# Editing a nanobody against an Aureibaculum nuclear transport factor 2 family protein

Target, a nuclear transport factor 2 family protein from Aureibaculum (possibly a single domain): MSQMTFAQSNDELEIKEVIDVFFEGLHAGDTLKIKETVGGKVIMQSVNNSGLKSVIFSDFLKNIASINPETTKIKEKIISLNIKSDGVMANAWAPYEFYINSEFSHCGINSFQLIKIEGNWKIIYIIDTRRKDNCN

Starting nanobody, numbered sequentially along its chain: QVKLQQSGGGLVQPGGSLRLSCAASESLNIFHVLGWYRQAPGNQRELVATIDFFGFIEYADSVKGRFTISRDNAKNTVYLQMNNLEPGDTAVYYCNLQDKELSEDDEDYWGQGTQVTVSS

Predicted structure:
């Protein structure tokens, strides 16, 4: 049996592609590619036992662009990606490990919120957790 | 090994503004978390703000909306813009660098301290 619910399956593939492009941009220091995956005034945050941290998206892009590729390579390894969608809104749950120059830095969960704008999925909110222990 | 040289500070009236700067003696990198702490007489040193390499920022509740931390990786410098200063902001302000290298040997570095005094 090969029948899938058409709308759910198509949305999940599109949302996965948006998230993949975001991380391709991150890994390459390609701020234009990152910007194309987000919508509006995207909110980016991180939380741990010490509290909630926020970044202004334009500063995030500036800092990504400042990474010297000759000395520093970053890699966010996505362990799995669970997507739920409801027509014009979606979320994604993505356990991850973060590496700098192939060495483990930290792990956690990315939580994404997306909306569909003019037929295109865009990330509008990212929050993660960061820790060095109890990874997947 | 890393030296932090602070500048700025001084005496200001309530409602005034000051900008603190802190320059690191070595290049800032992805492992460095920069911050500002303060200590008023008779009190423990308390967090004011932190900023990591990617620009993720945390502020103490007491300064939120009035203070802005920023970093310029090209200049190896972290800044604290302090607006709408209140007498309760009077303290010695310290720059901090936390080296979050992947090894177990984390090291903190501190600047020399800069007095900020808010009085009428």

All structures and outcomes here were computed, and no binding was measured.

## Round 1: F31->R/F56->Y

This pair was predicted to bind better than the starting design and became the parent. In CDR1, R31 kept the phenylalanine's contact with target I100 and added a salt bridge to target E103. In CDR2, Y56 still lay against target Q45, S46, K53 to V55, F60 and R130, losing only M44. The new charge pair or a hydroxyl suited to this partly polar surface may have helped.

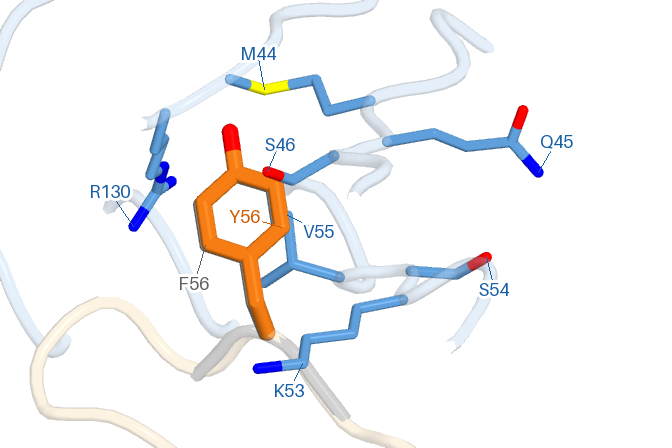
F56->Y beside target M44, S46, K53 and R130, with the old side chain gray, the new one orange and target residues blue. The close-ups each come from a single predicted structure, whose polar contacts are dashed; the text counts only contacts that most of the models share.

## Round 2: F54->Q/K100->N

The predicted effect was strongly negative, and no reliable pose emerged. In the parent, CDR2's F54 nestled among target F60, I64, I74 and F98, whereas CDR3's K100 only grazed target K132. Putting a polar amide into that hydrophobic patch was probably the greater cost.

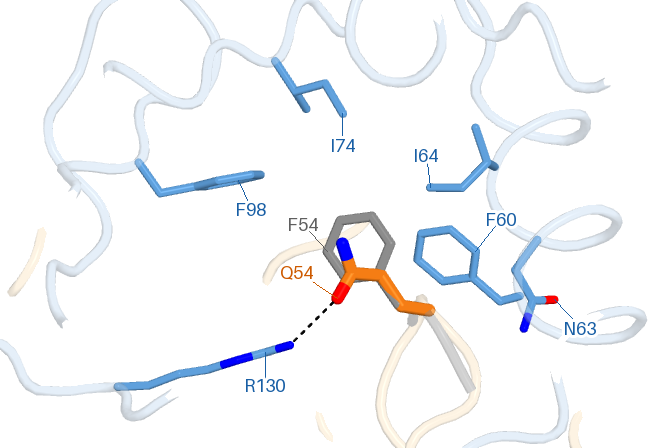
F54->Q with target F60, I64, I74 and F98.

## Round 3: Y56->F/I57->T

These CDR2 edits were predicted to bind much more weakly. The nanobody adopted a different pose, with F56 against target H106 and R130 to K132, and position 57 lost its backbone hydrogen bond to target S54. Phenylalanine had fitted the original site in the starting design, so suspicion falls on T57 or the combination.

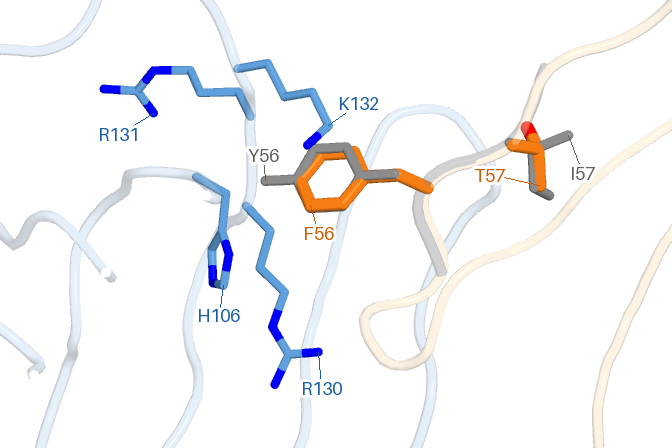
Y56->F/I57->T near target H106, R130 and K132, with the old binder laid onto the new pose.

## Round 4: D52->W/Y56->T/E58->Q

Far worse binding was predicted, with no dependable placement. Within CDR2, tryptophan removed the charge that paired D52 with target R130, and threonine was likely too small to cover the target strands as Y56 had. Binder E58 had made only glancing contacts.

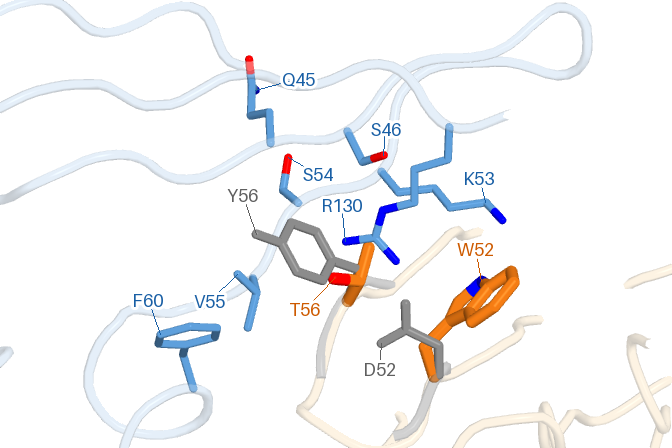
Y56->T and D52->W laid onto the earlier pose, with target S46, K53, F60 and R130.

## Round 5: K100->D/E101->Y

This CDR3 variant was predicted to bind more tightly and became the parent. D100 formed a salt bridge with target K132, replacing a lysine of like charge, which plausibly helped. Y101 gave up the glutamate's backbone hydrogen bond to K132 and only brushed target N48 and K53, while binder L102 gained contact with target H106.

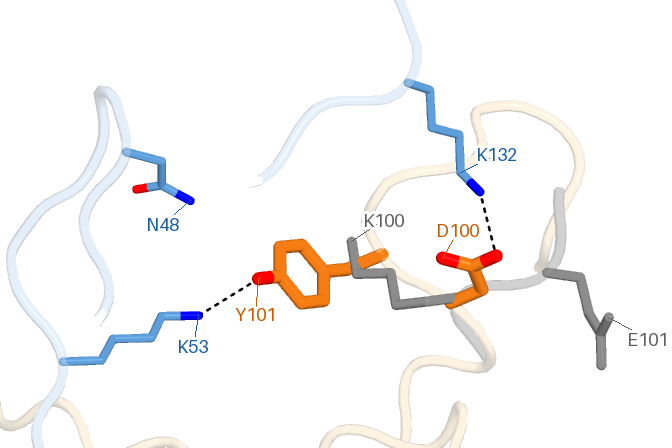
E101->Y and K100->D near target N48, K53 and K132, with the old binder laid onto the new pose.

## Round 6: F53->L/F54->W/G55->S

The triple edit was predicted to bind much worse, and its pose was uncertain. In the parent's CDR2, F53 rested on target I67, F54 occupied the hydrophobic patch, and both made backbone hydrogen bonds to target N63. Tryptophan may have been too bulky there, or losing the flexible G55 may have strained the loop.

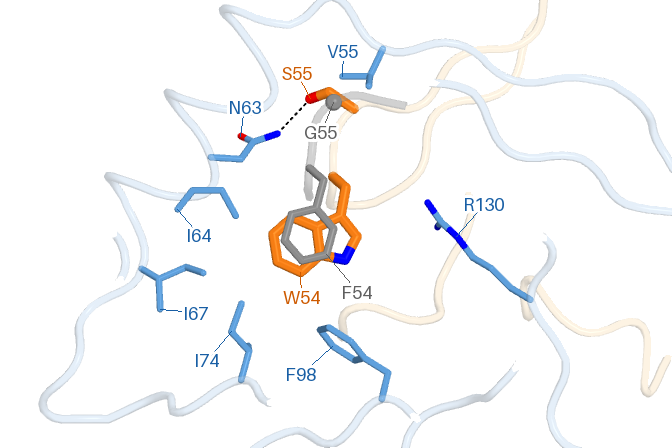
F54->W and G55->S with target N63, I64, I74 and F98.

## Round 7: L102->P/D105->E

Predicted binding was essentially unchanged, so the parent stayed. In CDR3, proline gave up L102's contacts with target H106, R130 and K132, and D100 lost its salt bridge, but Y101 gained contact with H106. Position 105 made no lasting contact either way. This loop seemed able to trade one interaction for another.

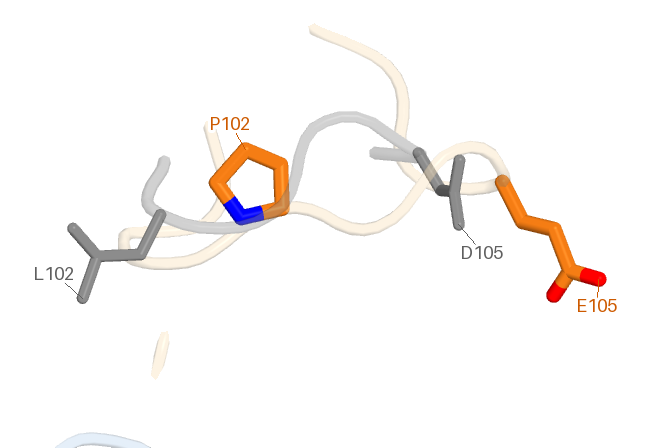
L102->P/D105->E, with the old binder laid onto the new pose and no target residue near enough to draw.

## Round 8: T50->P/G55->S/Y56->F

These CDR2 edits had a large negative predicted effect. S55 added a hydrogen bond to target N63, F56 kept the tyrosine's contacts and added target M44, and P50, like threonine, just skimmed target K53. Binder F54 lost target F98, but the contacts hardly explain the drop. Introducing proline or removing glycine may have strained the backbone.

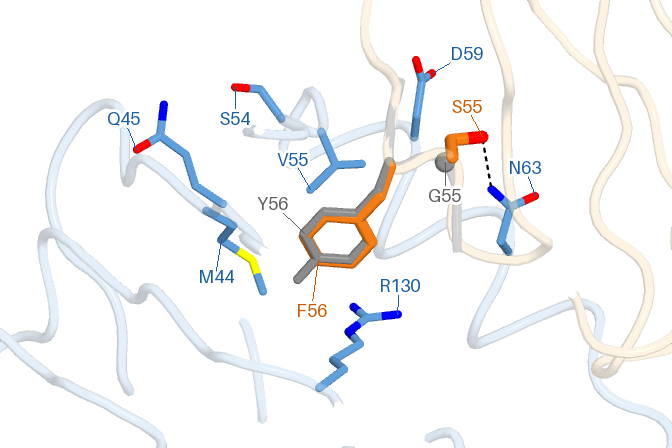
Y56->F and G55->S with target M44, S54, V55 and N63.

## Round 9: R31->Y/D100->E

The variant was predicted to bind far more weakly. In CDR1, Y31 still met target I100 but could not form arginine's salt bridge to target E103. In CDR3, the longer E100 paired with target K53 instead of K132, and Y101 displaced L102 as the contact for target H106. Either change in charge pairing could have mattered.

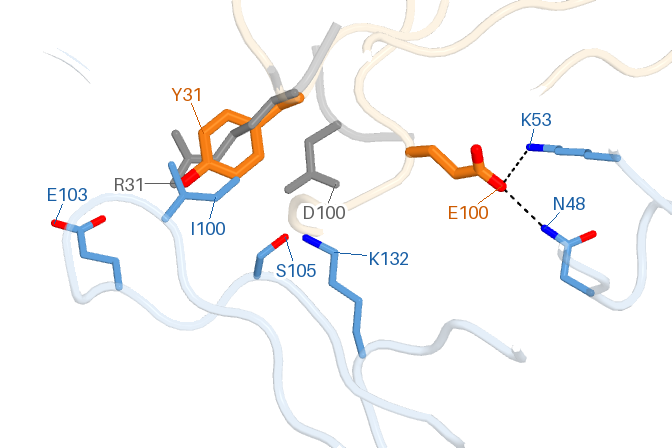
R31->Y/D100->E with target K53, I100, E103 and K132.

## Round 10: I30->F/Y56->H/S103->W

Binding was predicted to be much worse, and the model could not place the nanobody reliably. CDR1's I30 had fitted against target T72 and I100, where a ring might crowd. Histidine offered the target strands less hydrophobic surface than Y56, and tryptophan added bulk where CDR3's S103 had grazed target K132.

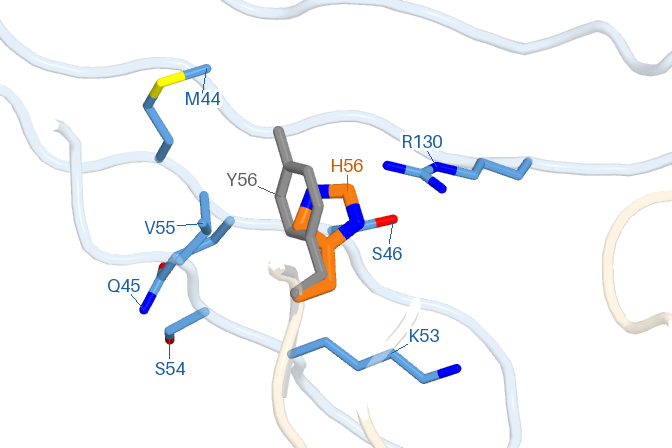
Y56->H laid onto the earlier pose, with target Q45, S46, K53 and V55.

## Round 11: E58->D/Y101->D

The predicted effect was about neutral, and the parent was kept. CDR2's D58 settled against target K53, which glutamate had only brushed. In CDR3, D101 lost the tyrosine's faint contacts and L102 left target H106, while framework N73 gained a hydrogen bond to target S66. Neither replaced side chain appeared essential in this parent.

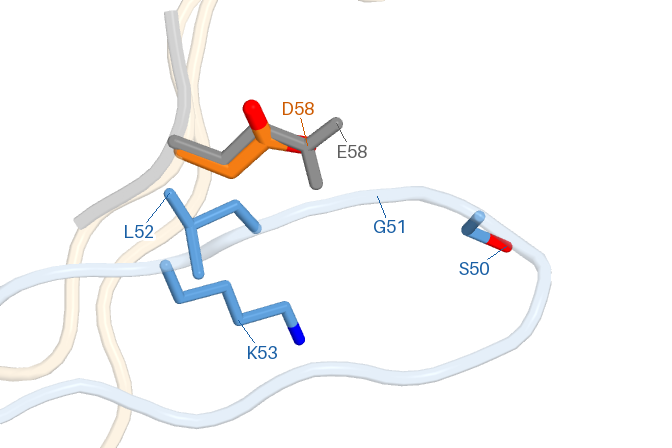
E58->D beside target S50, G51, L52 and K53.

## Round 12: Y56->N/Y101->L

The pair was predicted to bind far worse and yielded no trustworthy pose. CDR3's Y101 had made little contact and had just tolerated aspartate. The likelier cause was in CDR2, where a small, polar asparagine could not reproduce Y56's broad contact with the target strands and F60.

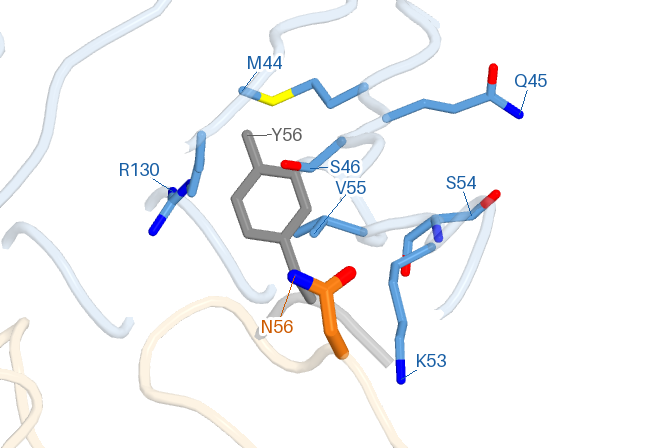
Y56->N with target Q45, S46, K53 and V55.

## Round 13: Y56->R/I57->L

Much weaker binding was predicted for these CDR2 edits. R56 made a hydrogen bond to target S46 and a salt bridge to target D128, but lost most of the ring's packing and brought positive charge near target R130. L57 kept the backbone bond to target S54, while binder I30 lost target T72. The new polar contacts apparently could not replace the ring.

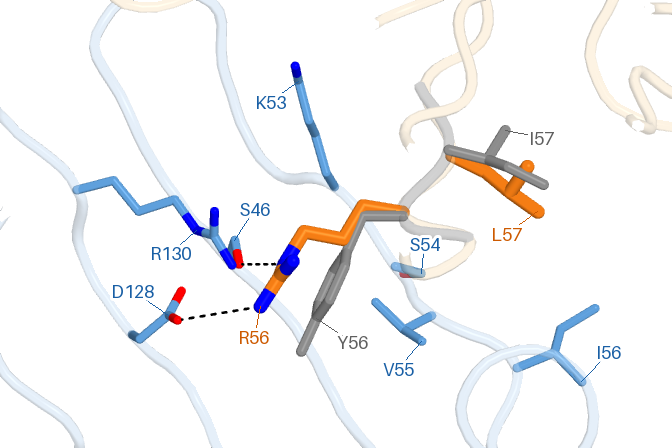
Y56->R/I57->L with target S46, S54, D128 and R130.

## Round 14: G55->R/D100->W

The predicted effect was sharply negative, leaving the pose unresolved. CDR2's G55 had lain close to target S54, V55 and N63, perhaps with too little room for arginine. In CDR3, tryptophan removed the charge that paired D100 with target K132.

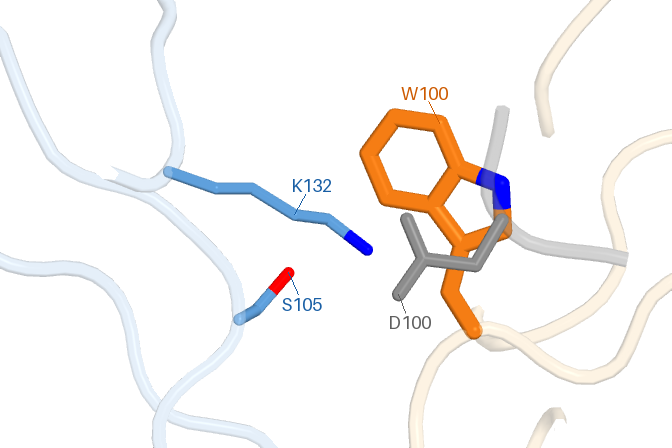
D100->W near target S105 and K132.

## Round 15: F53->I/D100->E

This variant was predicted to bind much more weakly. In CDR2, I53 lost both the packing on target I67 and the backbone hydrogen bond to target N63, suggesting that a branched side chain fitted poorly. CDR3's E100 again left target K132, pairing with target K53 and R130. Binder I30 and L102 also lost contacts.

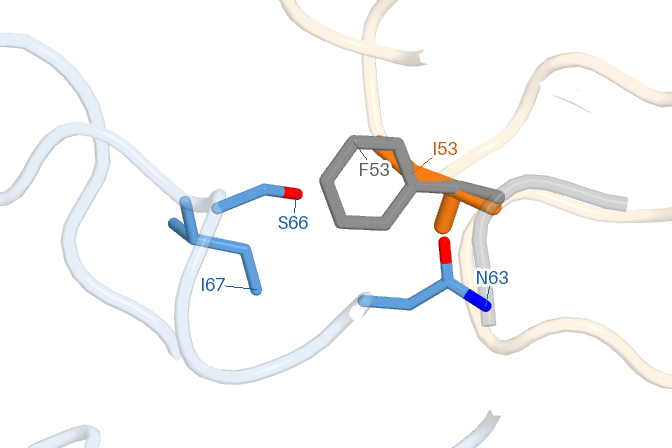
F53->I with target N63, S66 and I67.

## Round 16: I30->F/F53->N/Y56->W

Predicted binding was far worse, with no convincing pose. In CDR2, asparagine removed the hydrophobic ring lying on target I67, and tryptophan enlarged the ring on the target strands. CDR1's F30 again added bulk beside target T72 and I100. Any of these could have spoiled the fit.

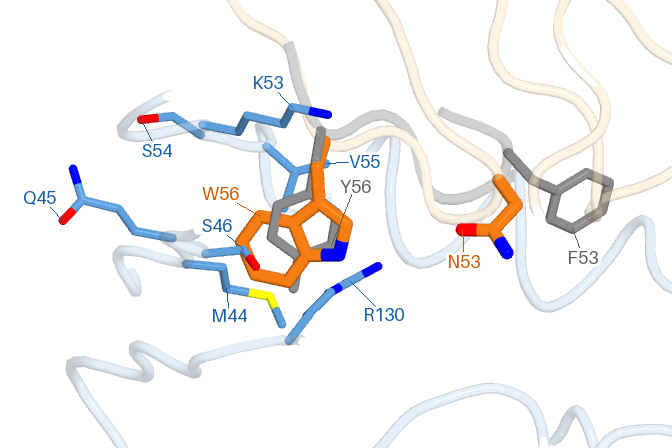
Y56->W and F53->N, shown with target M44, S46, K53 and R130.

## Round 17: T50->V/D100->K/S103->A

These edits were predicted to bind much worse. The pose changed, and none of the new residues held a stable contact. CDR2's T50 and CDR3's S103 had been marginal, whereas D100 had paired with target K132. Restoring lysine may have brought repulsion, although earlier designs held their pose with it.

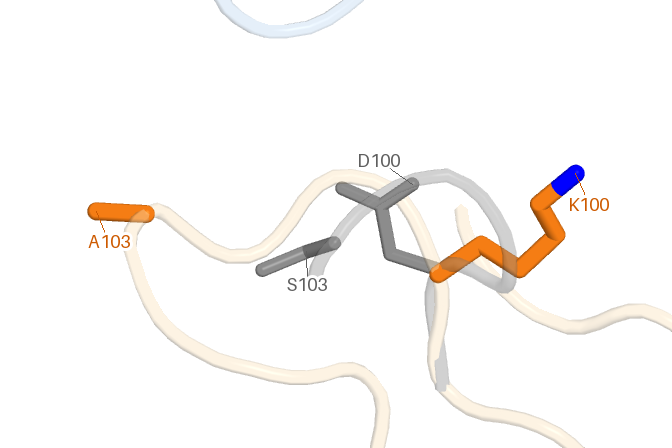
D100->K and S103->A, with the old binder laid onto the new pose and no target residue within drawing range.

## Round 18: E58->Y/L102->P/S103->R

The combination was predicted to bind better and was carried forward. CDR2's Y58 lay on target G51, which glutamate had only skimmed. In CDR3, P102 traded leucine's packing for a backbone hydrogen bond to target K132, and Y101 took over against target H106, R130 and K132. D100 lost its salt bridge, and R103, like serine, only grazed K132. Proline had been part of a neutral pair in round 7, so the gain probably needed Y58, R103 or the combination.

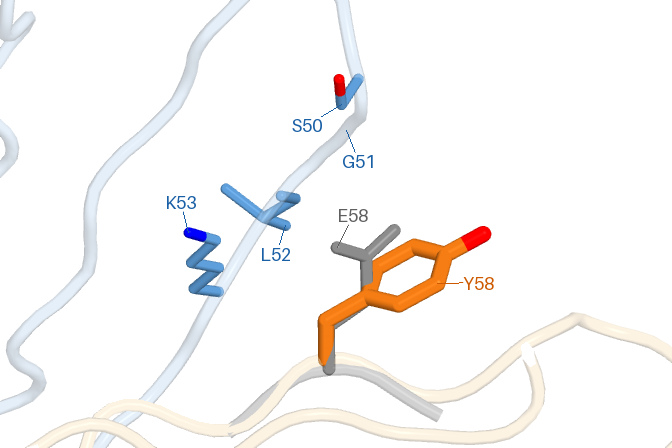
E58->Y beside target S50, G51, L52 and K53.

## The resulting design

The best design came from round 18 and carried F31->R/F56->Y/E58->Y/K100->D/E101->Y/L102->P/S103->R. It had a confidently modelled interface and was predicted to bind far better than the start.

Its sequence: QVKLQQSGGGLVQPGGSLRLSCAASESLNIRHVLGWYRQAPGNQRELVATIDFFGYIYYADSVKGRFTISRDNAKNTVYLQMNNLEPGDTAVYYCNLQDDYPREDDEDYWGQGTQVTVSS

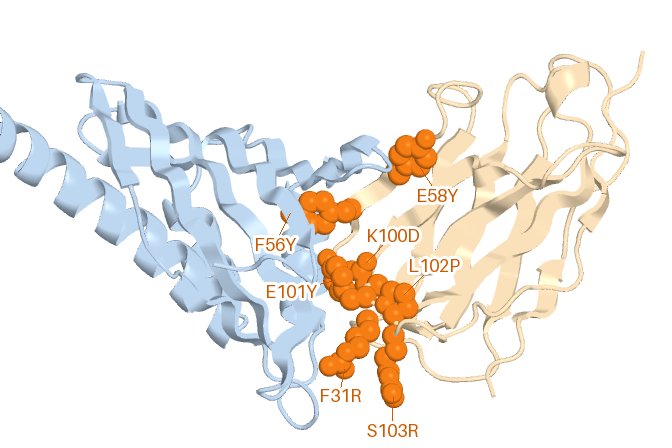
The whole final complex, with the target pale blue, the binder pale orange and side chains that differ from the start as orange spheres.

## What this target wants

The predictions favored an aromatic CDR2 core: F53 on target I67, F54 on target F60 and I64, and Y56 across the target strands. Backbone hydrogen bonds to target N63 and S54 supported it, as did D52's salt bridge to target R130. Hydrophobic I30 rested on target T72 and I100.

Around that core, the predictions favored arginine at binder 31 and aspartate at 100, though neither salt bridge persisted in the final model. They also favored tyrosine at 58 on target G51, and Y101 with P102 against target K132. Every edit came in a combination, so individual credit remains uncertain.

The predictions argued against replacing binder F53, F54 or G55, putting anything but tyrosine or phenylalanine at 56, enlarging I30, or lengthening D100. New polar contacts did not rescue variants that lost the core's aromatic packing.